Designing a minibinder against flagellar FliJ

A phenylalanine sits on a helix of the flagellar FliJ protein from Corallincola, in a site it shares with tyrosines, leucines, glutamines and arginines. That protein was our target, and the binder was a 71-residue miniprotein with three helices.

The target sequence: MAKIEQLLLVAKLAEEEEQQAARLLKQAADRVMAEEQQETLLQQYRFDYLHQLRSRGNGGMGSAVYIQFQQFLERLDGVIVGQQQKISEARRAQIERKAQWDRSRQKRNAIDLLIEKSKAAKALKESRLEQKQADEFSSQQLVRRLMSARNS

The starting binder: MSAEERRERLRRLVRTFAALEGIDAEPYAGLDEDAADRVLRVLERFFSSGRPPNEEARAEVERLFEEIRRS

A model of the two together, with the target as the first chain:
Amino acid sequence: MAKIEQLLLVAKLAEEEEQQAARLLKQAADRVMAEEQQETLLQQYRFDYLHQLRSRGNGGMGSAVYIQFQQFLERLDGVIVGQQQKISEARRAQIERKAQWDRSRQKRNAIDLLIEKSKAAKALKESRLEQKQADEFSSQQLVRRLMSARNS
Amino acid sequence: MSAEERRERLRRLVRTFAALEGIDAEPYAGLDEDAADRVLRVLERFFSSGRPPNEEARAEVERLFEEIRRS
């Protein structure tokens, strides 16, 4: 198998690897977005809840109801902290997938460079062979001409 | 709202409710269309009211989850 054809096969495999890395990066980016949307929901709920607490506190809230509000707010804040940790984890995973994708692109670029160098080397070798054959033909014509002149 | 948008919103609300109640959300991830609509409607009422949680709404969501888990 010609060296360039072997490199083209390796390039195809590298392209497939890069495409897989790109899909995994997109999945990681989608995960970050989903986790951020989850926090937005929690923060909106917390805001609405605090607004209701202020309104009812001004109107005379019983101590048992006030304690239930405070206990729920503490649980909600705990859930929010947990969600922020999930966002941090998703962002770290996205960074890792980006690095993997970057490496696959660099590998592809390196293979493309090798193919270009191999094509240039092949073209130079073919040019030198054509010149050698042309030189050999001219020499054979001279000998034929010289042999004809001698026999005459 | 598209069916995909409804499923995504349901997933977010179930995760939130489950986290607040300290339960596992995974059993409720693969609901059929009718169950998903029922759960989404109840959870949207629970979360979008802007009011403190009440025992009635919580109990309704919990009964619905139990019913779905058993079916």

All structures and binding effects here came from prediction, and none from the laboratory. In each round a script made changes to the best design so far, which we will call the reference. At the outset, the model could not place the binder confidently on the target.

The first round put valine in place of Glu8 and histidine in place of Arg12 on the binder's first helix, phenylalanine in place of Arg51 in a loop, and leucine in place of Glu62 on the third helix. The predicted verdict was highly beneficial, and this became the reference. A defined pose emerged, with His12 hydrogen-bonded to target Gln38 and resting against Leu41. Binder Phe51 lay among the target's Tyr49, Arg56, Met61, Val65 and Phe69, a largely greasy patch that plausibly suited a ring better than a charge. Val8 and Leu62 made no lasting contact, but the credit could not be divided among the four.

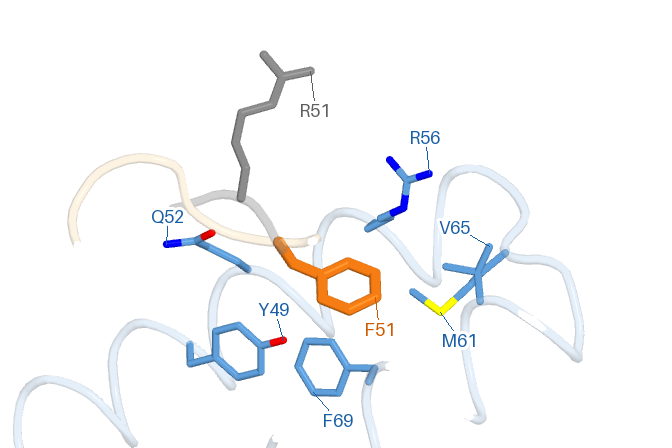
Phenylalanine (orange) in place of Arg51 (gray), with target Tyr49, Gln52, Arg56, Met61, Val65 and Phe69 in blue. These views use one predicted model apiece and draw its polar contacts as dashes; the text goes by what most predictions agree on, which may be fewer bonds.

Round two put lysine in place of Ala19, leucine in place of Phe47, glutamine in place of Phe51 and asparagine in place of Pro52. This binder fell far short of the reference in predicted binding and had no reliable pose. Ala19 had leaned on target Val79, and Phe47, on the second helix, on target Tyr45, while Pro52 had only grazed Arg56. Disturbing several nonpolar contacts at once, including those of Phe51, probably cost too much.

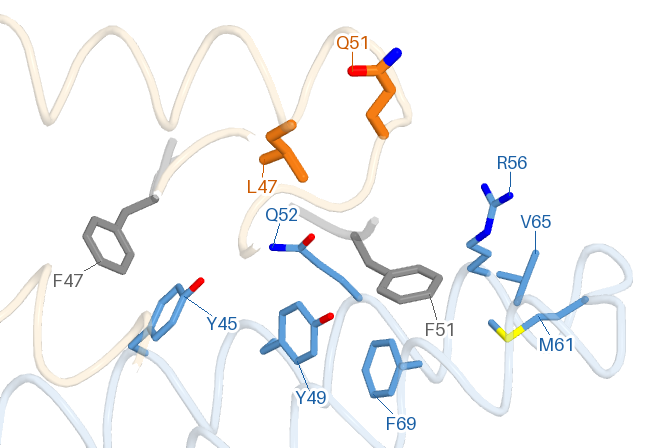
Glutamine in place of Phe51 and leucine in place of Phe47, with target Tyr45, Tyr49, Arg56 and Phe69.

With arginine in place of His12 and glutamate in place of Arg41, modelled recognition of the target deteriorated. His12 had engaged target Gln38 and Leu41. The longer arginine turned to Gln37, with a backbone hydrogen bond to Gln38 but no packing against Leu41. Binder position 41 stayed off the interface, so losing the compact histidine ring seemed the likelier cause, though it was not tested alone.

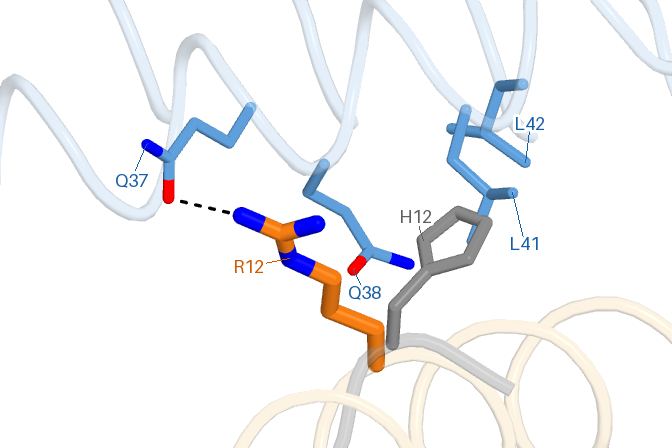
Arginine in place of His12, with target Gln37, Gln38, Leu41 and Leu42.

Next came glutamate in place of Leu20 and methionine in place of Phe47: a much worse predicted binder, which the model could not place. From the first helix, Leu20 had nestled among target Phe72, Arg75, Leu76 and Val79. Burying a carboxylate there would probably be costly even beside an arginine, and removing the ring that met target Tyr45 may have added to the damage.

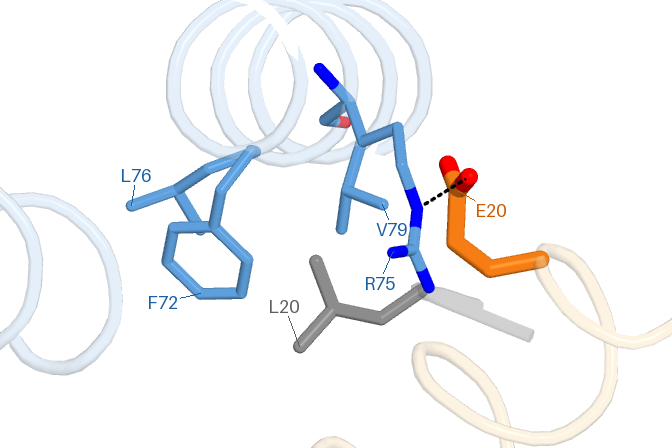
Glutamate in place of Leu20, with target Phe72, Arg75, Leu76 and Val79.

Following lysine in place of Ala36 and arginine in place of Ala59, computed affinity increased, and both changes were carried forward. These positions, on the second and third helices, had no persistent target contact before or after. Elsewhere, Phe51 picked up target Leu53 and lost a backbone hydrogen bond to Gln52. The contacts did not really explain the gain.

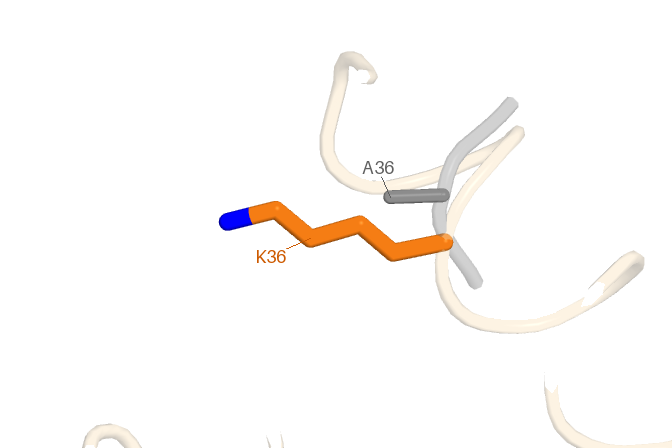
Lysine in place of Ala36, with no target residue close enough to draw.

In round six, our model suggested that tyrosine in place of Phe46 had little effect on recognition. This second-helix residue went from making no regular contact to brushing target Phe72, while Phe51 lost touch with target Gln68. The added hydroxyl seemed tolerated, but the reference stayed as it was.

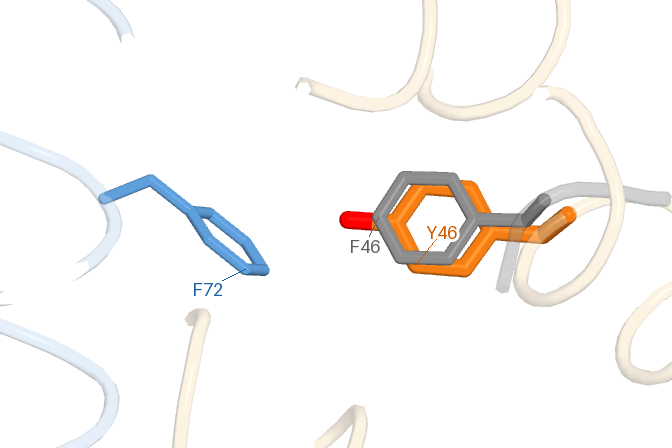
Tyrosine in place of Phe46, with target Phe72.

Round seven tried lysine in place of Glu21, on the first helix, and the computed verdict was severely detrimental. No dependable pose remained, although Glu21 had shown no stable contact in the reference. The target's Arg75 lay nearby, so reversing the charge may have turned a loose attraction into repulsion.

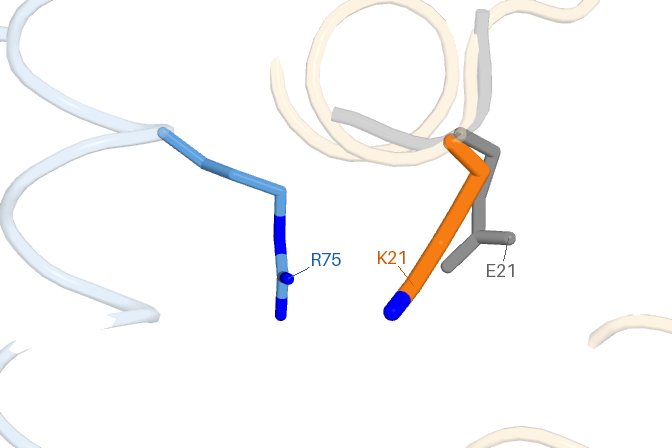
Lysine in place of Glu21, with target Arg75.

The next binder carried threonine in place of His12, leucine in place of Phe51, aspartate in place of Pro52 and isoleucine in place of Pro53. It greatly underperformed the reference in modelled binding, and its position became uncertain. Two parts of the interface had been altered together: His12 had covered target Gln38, Leu41 and Leu42, while the loop had set Phe51 against Tyr49 and Phe69, and Pro53 against Phe72. Removing both prolines may also have slackened the loop.

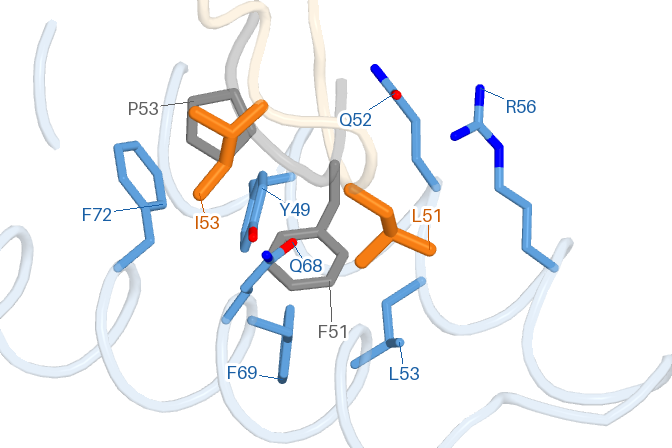
Leucine in place of Phe51 and isoleucine in place of Pro53, with target Tyr49, Arg56, Phe69 and Phe72.

When serine was put in place of Asn54, predicted recognition improved, and this became the reference. Neither side chain held on to the target. Along the same loop, however, Pro52 gained packing against target Phe72, while Phe51 gave up Leu53, Val65 and Gln68. The smaller residue may have helped indirectly, by letting the loop settle differently.

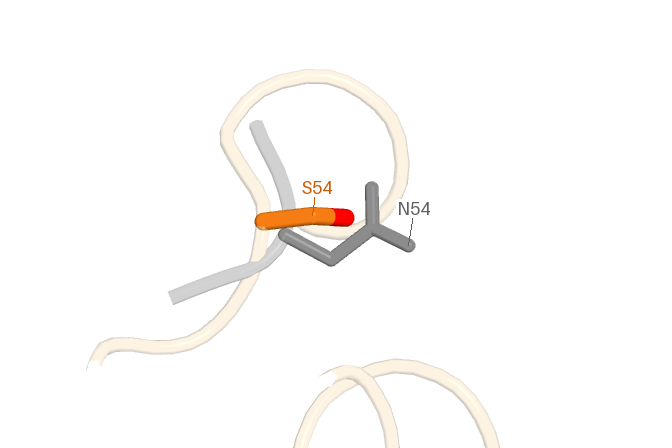
Serine in place of Asn54, with no target residue near enough to show.

Round ten brought tryptophan in place of Leu20 and valine in place of Pro52: a worse binder, by prediction. Tryptophan kept target Phe72 and Arg75 but exchanged Val79 for Leu76. Valine reached only target Gln68, where proline had covered Phe69 and Phe72, and binder Phe51 shifted off Tyr49. Either extra bulk on the helix or poorer loop packing could have been responsible.

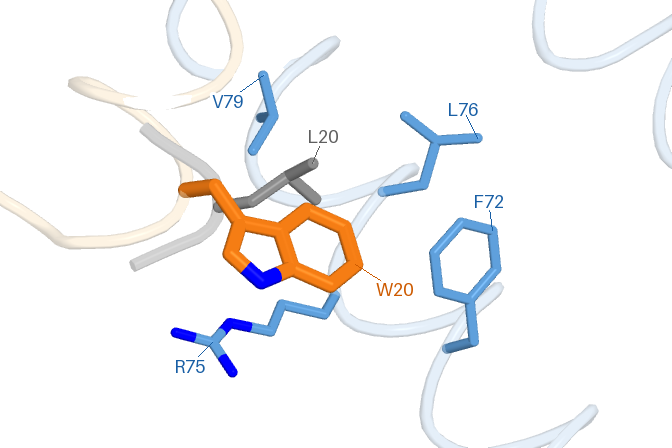
Tryptophan in place of Leu20, with target Phe72, Arg75, Leu76 and Val79.

With arginine in place of Val8 and tryptophan in place of Phe51, expected affinity decreased. Position 8 lost its light touch on target Gln37. Tryptophan reached more of the target than phenylalanine had, including Met61, but binder His12 lost Leu42 and Pro52 lost Phe72. The larger ring may have gained local contact at the expense of the overall fit, though the arginine could also have contributed.

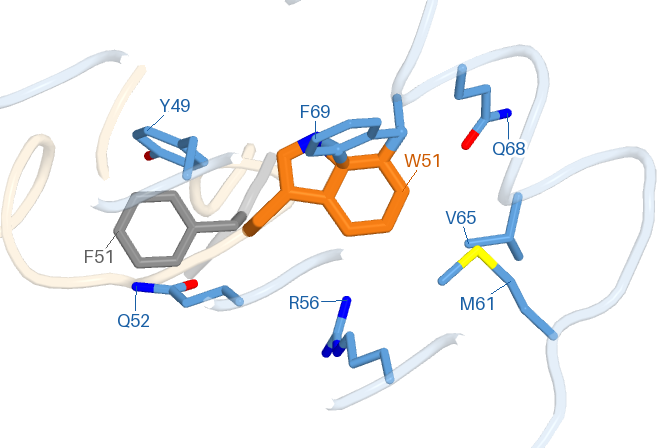
Tryptophan in place of Phe51, with target Tyr49, Gln52, Arg56, Met61 and Phe69.

Round twelve put leucine in place of Arg15 and tyrosine in place of Phe46. Our model suggested that the pair enhanced recognition, and both were kept. On the first helix, Arg15 had formed a salt bridge with target Glu35 and a hydrogen bond with Gln83, but sat near the like charge of Lys86. Leucine retained only the packing against Gln38, while binder Arg11 gained packing and a hydrogen bond to the backbone at target Ala34. Tyr46 again just grazed Phe72. Since tyrosine alone had made little difference to an earlier reference, relief of charge repulsion by leucine was a reasonable but unproven explanation.

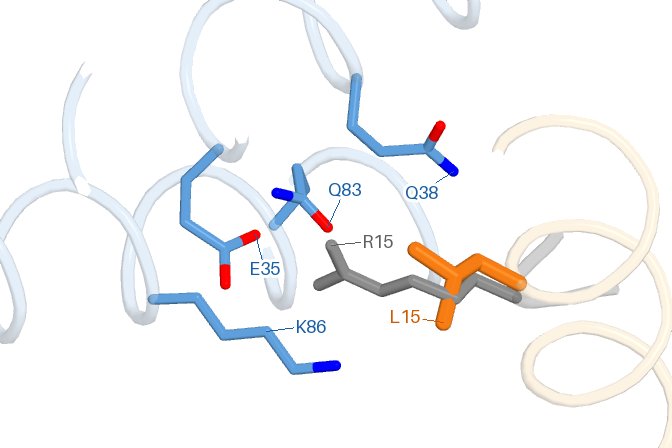
Leucine in place of Arg15, with target Glu35, Gln38, Gln83 and Lys86.

Then came leucine in place of Val8, phenylalanine in place of Leu15, leucine in place of Ala19 and leucine in place of Phe51. The predicted verdict was strongly detrimental, with no trustworthy pose. The three helix positions had rested on target Gln37, Gln38 and Val79 respectively, and all grew larger, while the loop lost its ring beside Tyr49. Every replacement was hydrophobic, which suggested that shape mattered as well as greasiness.

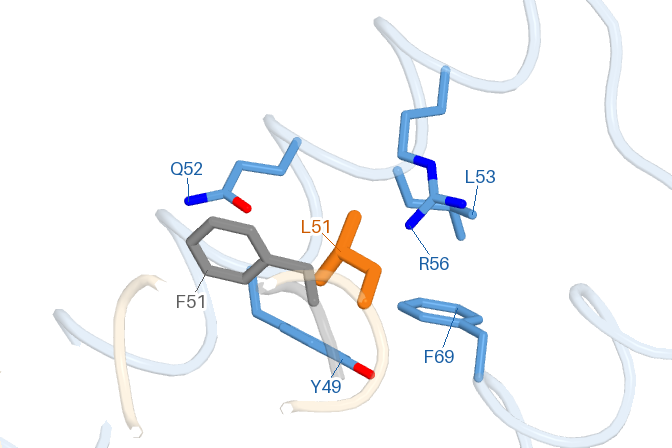
Leucine in place of Phe51, with target Tyr49, Gln52, Leu53, Arg56 and Phe69.

Another binder carried phenylalanine in place of Leu15, glycine in place of Ala19, alanine in place of Leu20 and leucine in place of Phe47. It trailed far behind the reference in computed binding and could not be placed with confidence. Shrinking positions 19 and 20 presumably stripped away packing against target Phe72, Arg75 and Val79, and glycine tends to weaken helices. The changes facing target Gln38 and Tyr45 could have shared the blame.

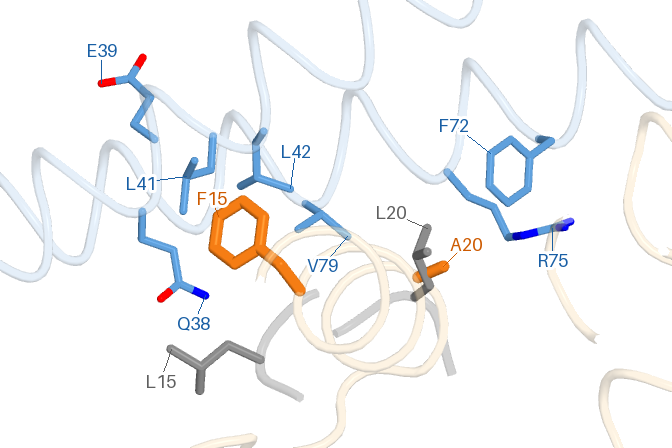
Alanine in place of Leu20 and phenylalanine in place of Leu15, with target Gln38, Leu42, Phe72, Arg75 and Val79.

Once alanine was put in place of Pro53, modelled recognition deteriorated sharply. Proline had lain against target Phe72, whereas alanine found no steady partner, and neighboring Pro52 lost Phe72 too. New contacts from His12 to target Gln38 and from Phe51 to Tyr45 did not compensate. This lone change showed that Pro53 mattered, probably both as a surface for the aromatic ring and as a brace for the loop.

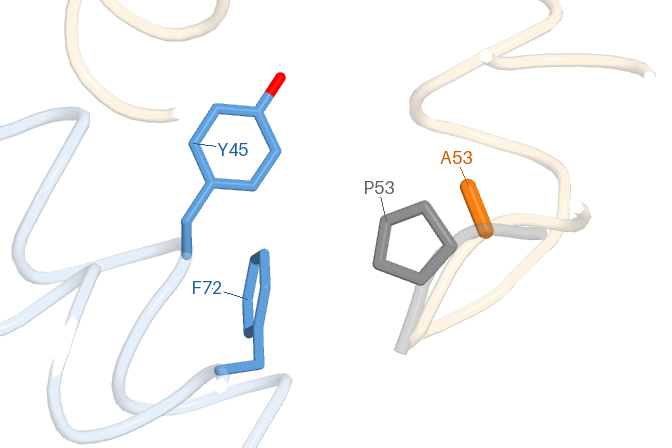
Alanine in place of Pro53, with target Tyr45 and Phe72.

Round sixteen tried serine in place of Ala19 and tyrosine in place of Phe51: essentially no change in predicted binding. Serine still met target Val79, and tyrosine kept Tyr49, Gln52 and the backbone hydrogen bond to Arg56 while adding Phe69. Both positions apparently had room for a hydroxyl on a similar shape. Neither change was adopted.

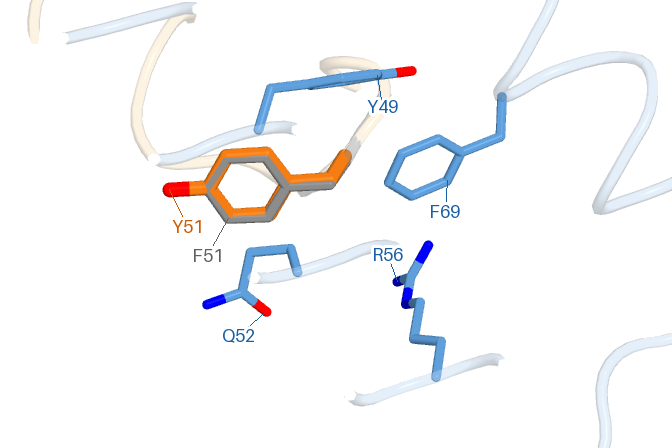
Tyrosine in place of Phe51, with target Tyr49, Gln52, Arg56 and Phe69.

With methionine in place of Phe51, computed affinity was roughly maintained, and the reference stood. Methionine lay against target Tyr49, Gln52, Arg56 and Phe69, without the backbone hydrogen bond. An aromatic ring thus seemed dispensable here, perhaps because a long, flexible nonpolar chain could cover the same patch.

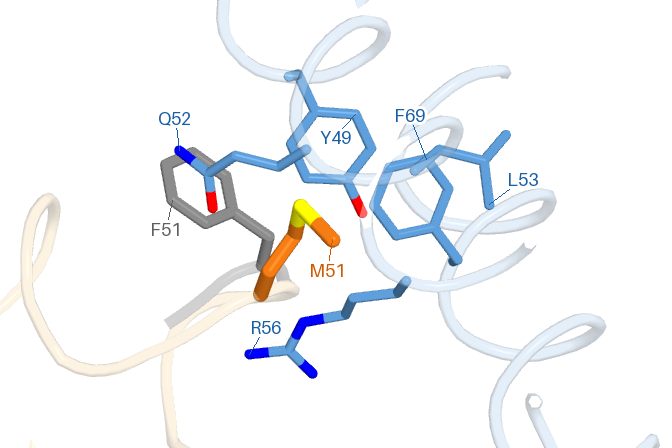
Methionine in place of Phe51, with target Tyr49, Gln52, Leu53, Arg56 and Phe69.

The best design overall came from round twelve. It carried Val8, His12, Leu15, Lys36, Tyr46, Phe51, Ser54, Arg59 and Leu62, had a confidently modelled interface, and was predicted to bind far better than the start.

Its sequence: MSAEERRVRLRHLVLTFAALEGIDAEPYAGLDEDAKDRVLRVLERYFSSGFPPSEEARREVLRLFEEIRRS

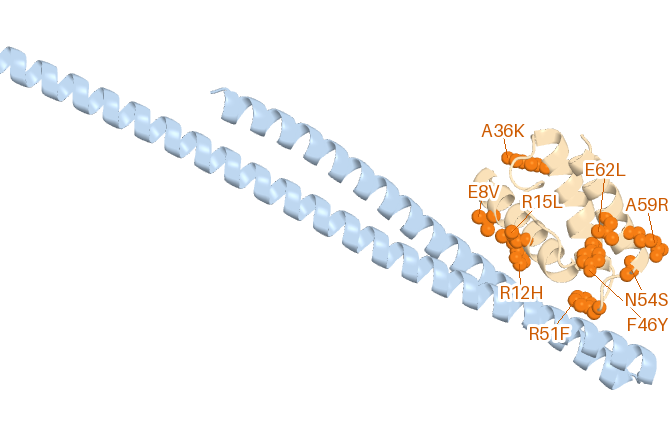
The final complex, with the target in pale blue, the binder in pale orange and side chains that differ from the start as orange spheres.

So what did this target want? Along the binder's first helix, the predictions favored His12 and Thr16 hydrogen-bonding to target Gln38 and packing against the nearby leucines, a small residue at 19 against Val79, and leucine at 20 among Phe72, Arg75 and Val79. Modest nonpolar side chains at 8 and 15 met target Gln37 and Gln38. Complementary charges flanked this strip in the final model, with binder Arg11 paired to Glu35 and binder Glu21 to Arg75.

Further along, the predictions favored keeping binder Phe47 against target Tyr45, although it was never changed alone, and phenylalanine, tyrosine or methionine at 51 against Tyr49 and Gln52. They also favored prolines at 52 and 53 against target Phe72, followed by serine at 54. The clearest things to avoid were a positive charge at 21 and the loss of Pro53. With less certainty, because the changes came in groups, the predictions also disfavored replacing His12, putting a charged, tiny or very bulky residue at 20, and putting glutamine, leucine or tryptophan at 51.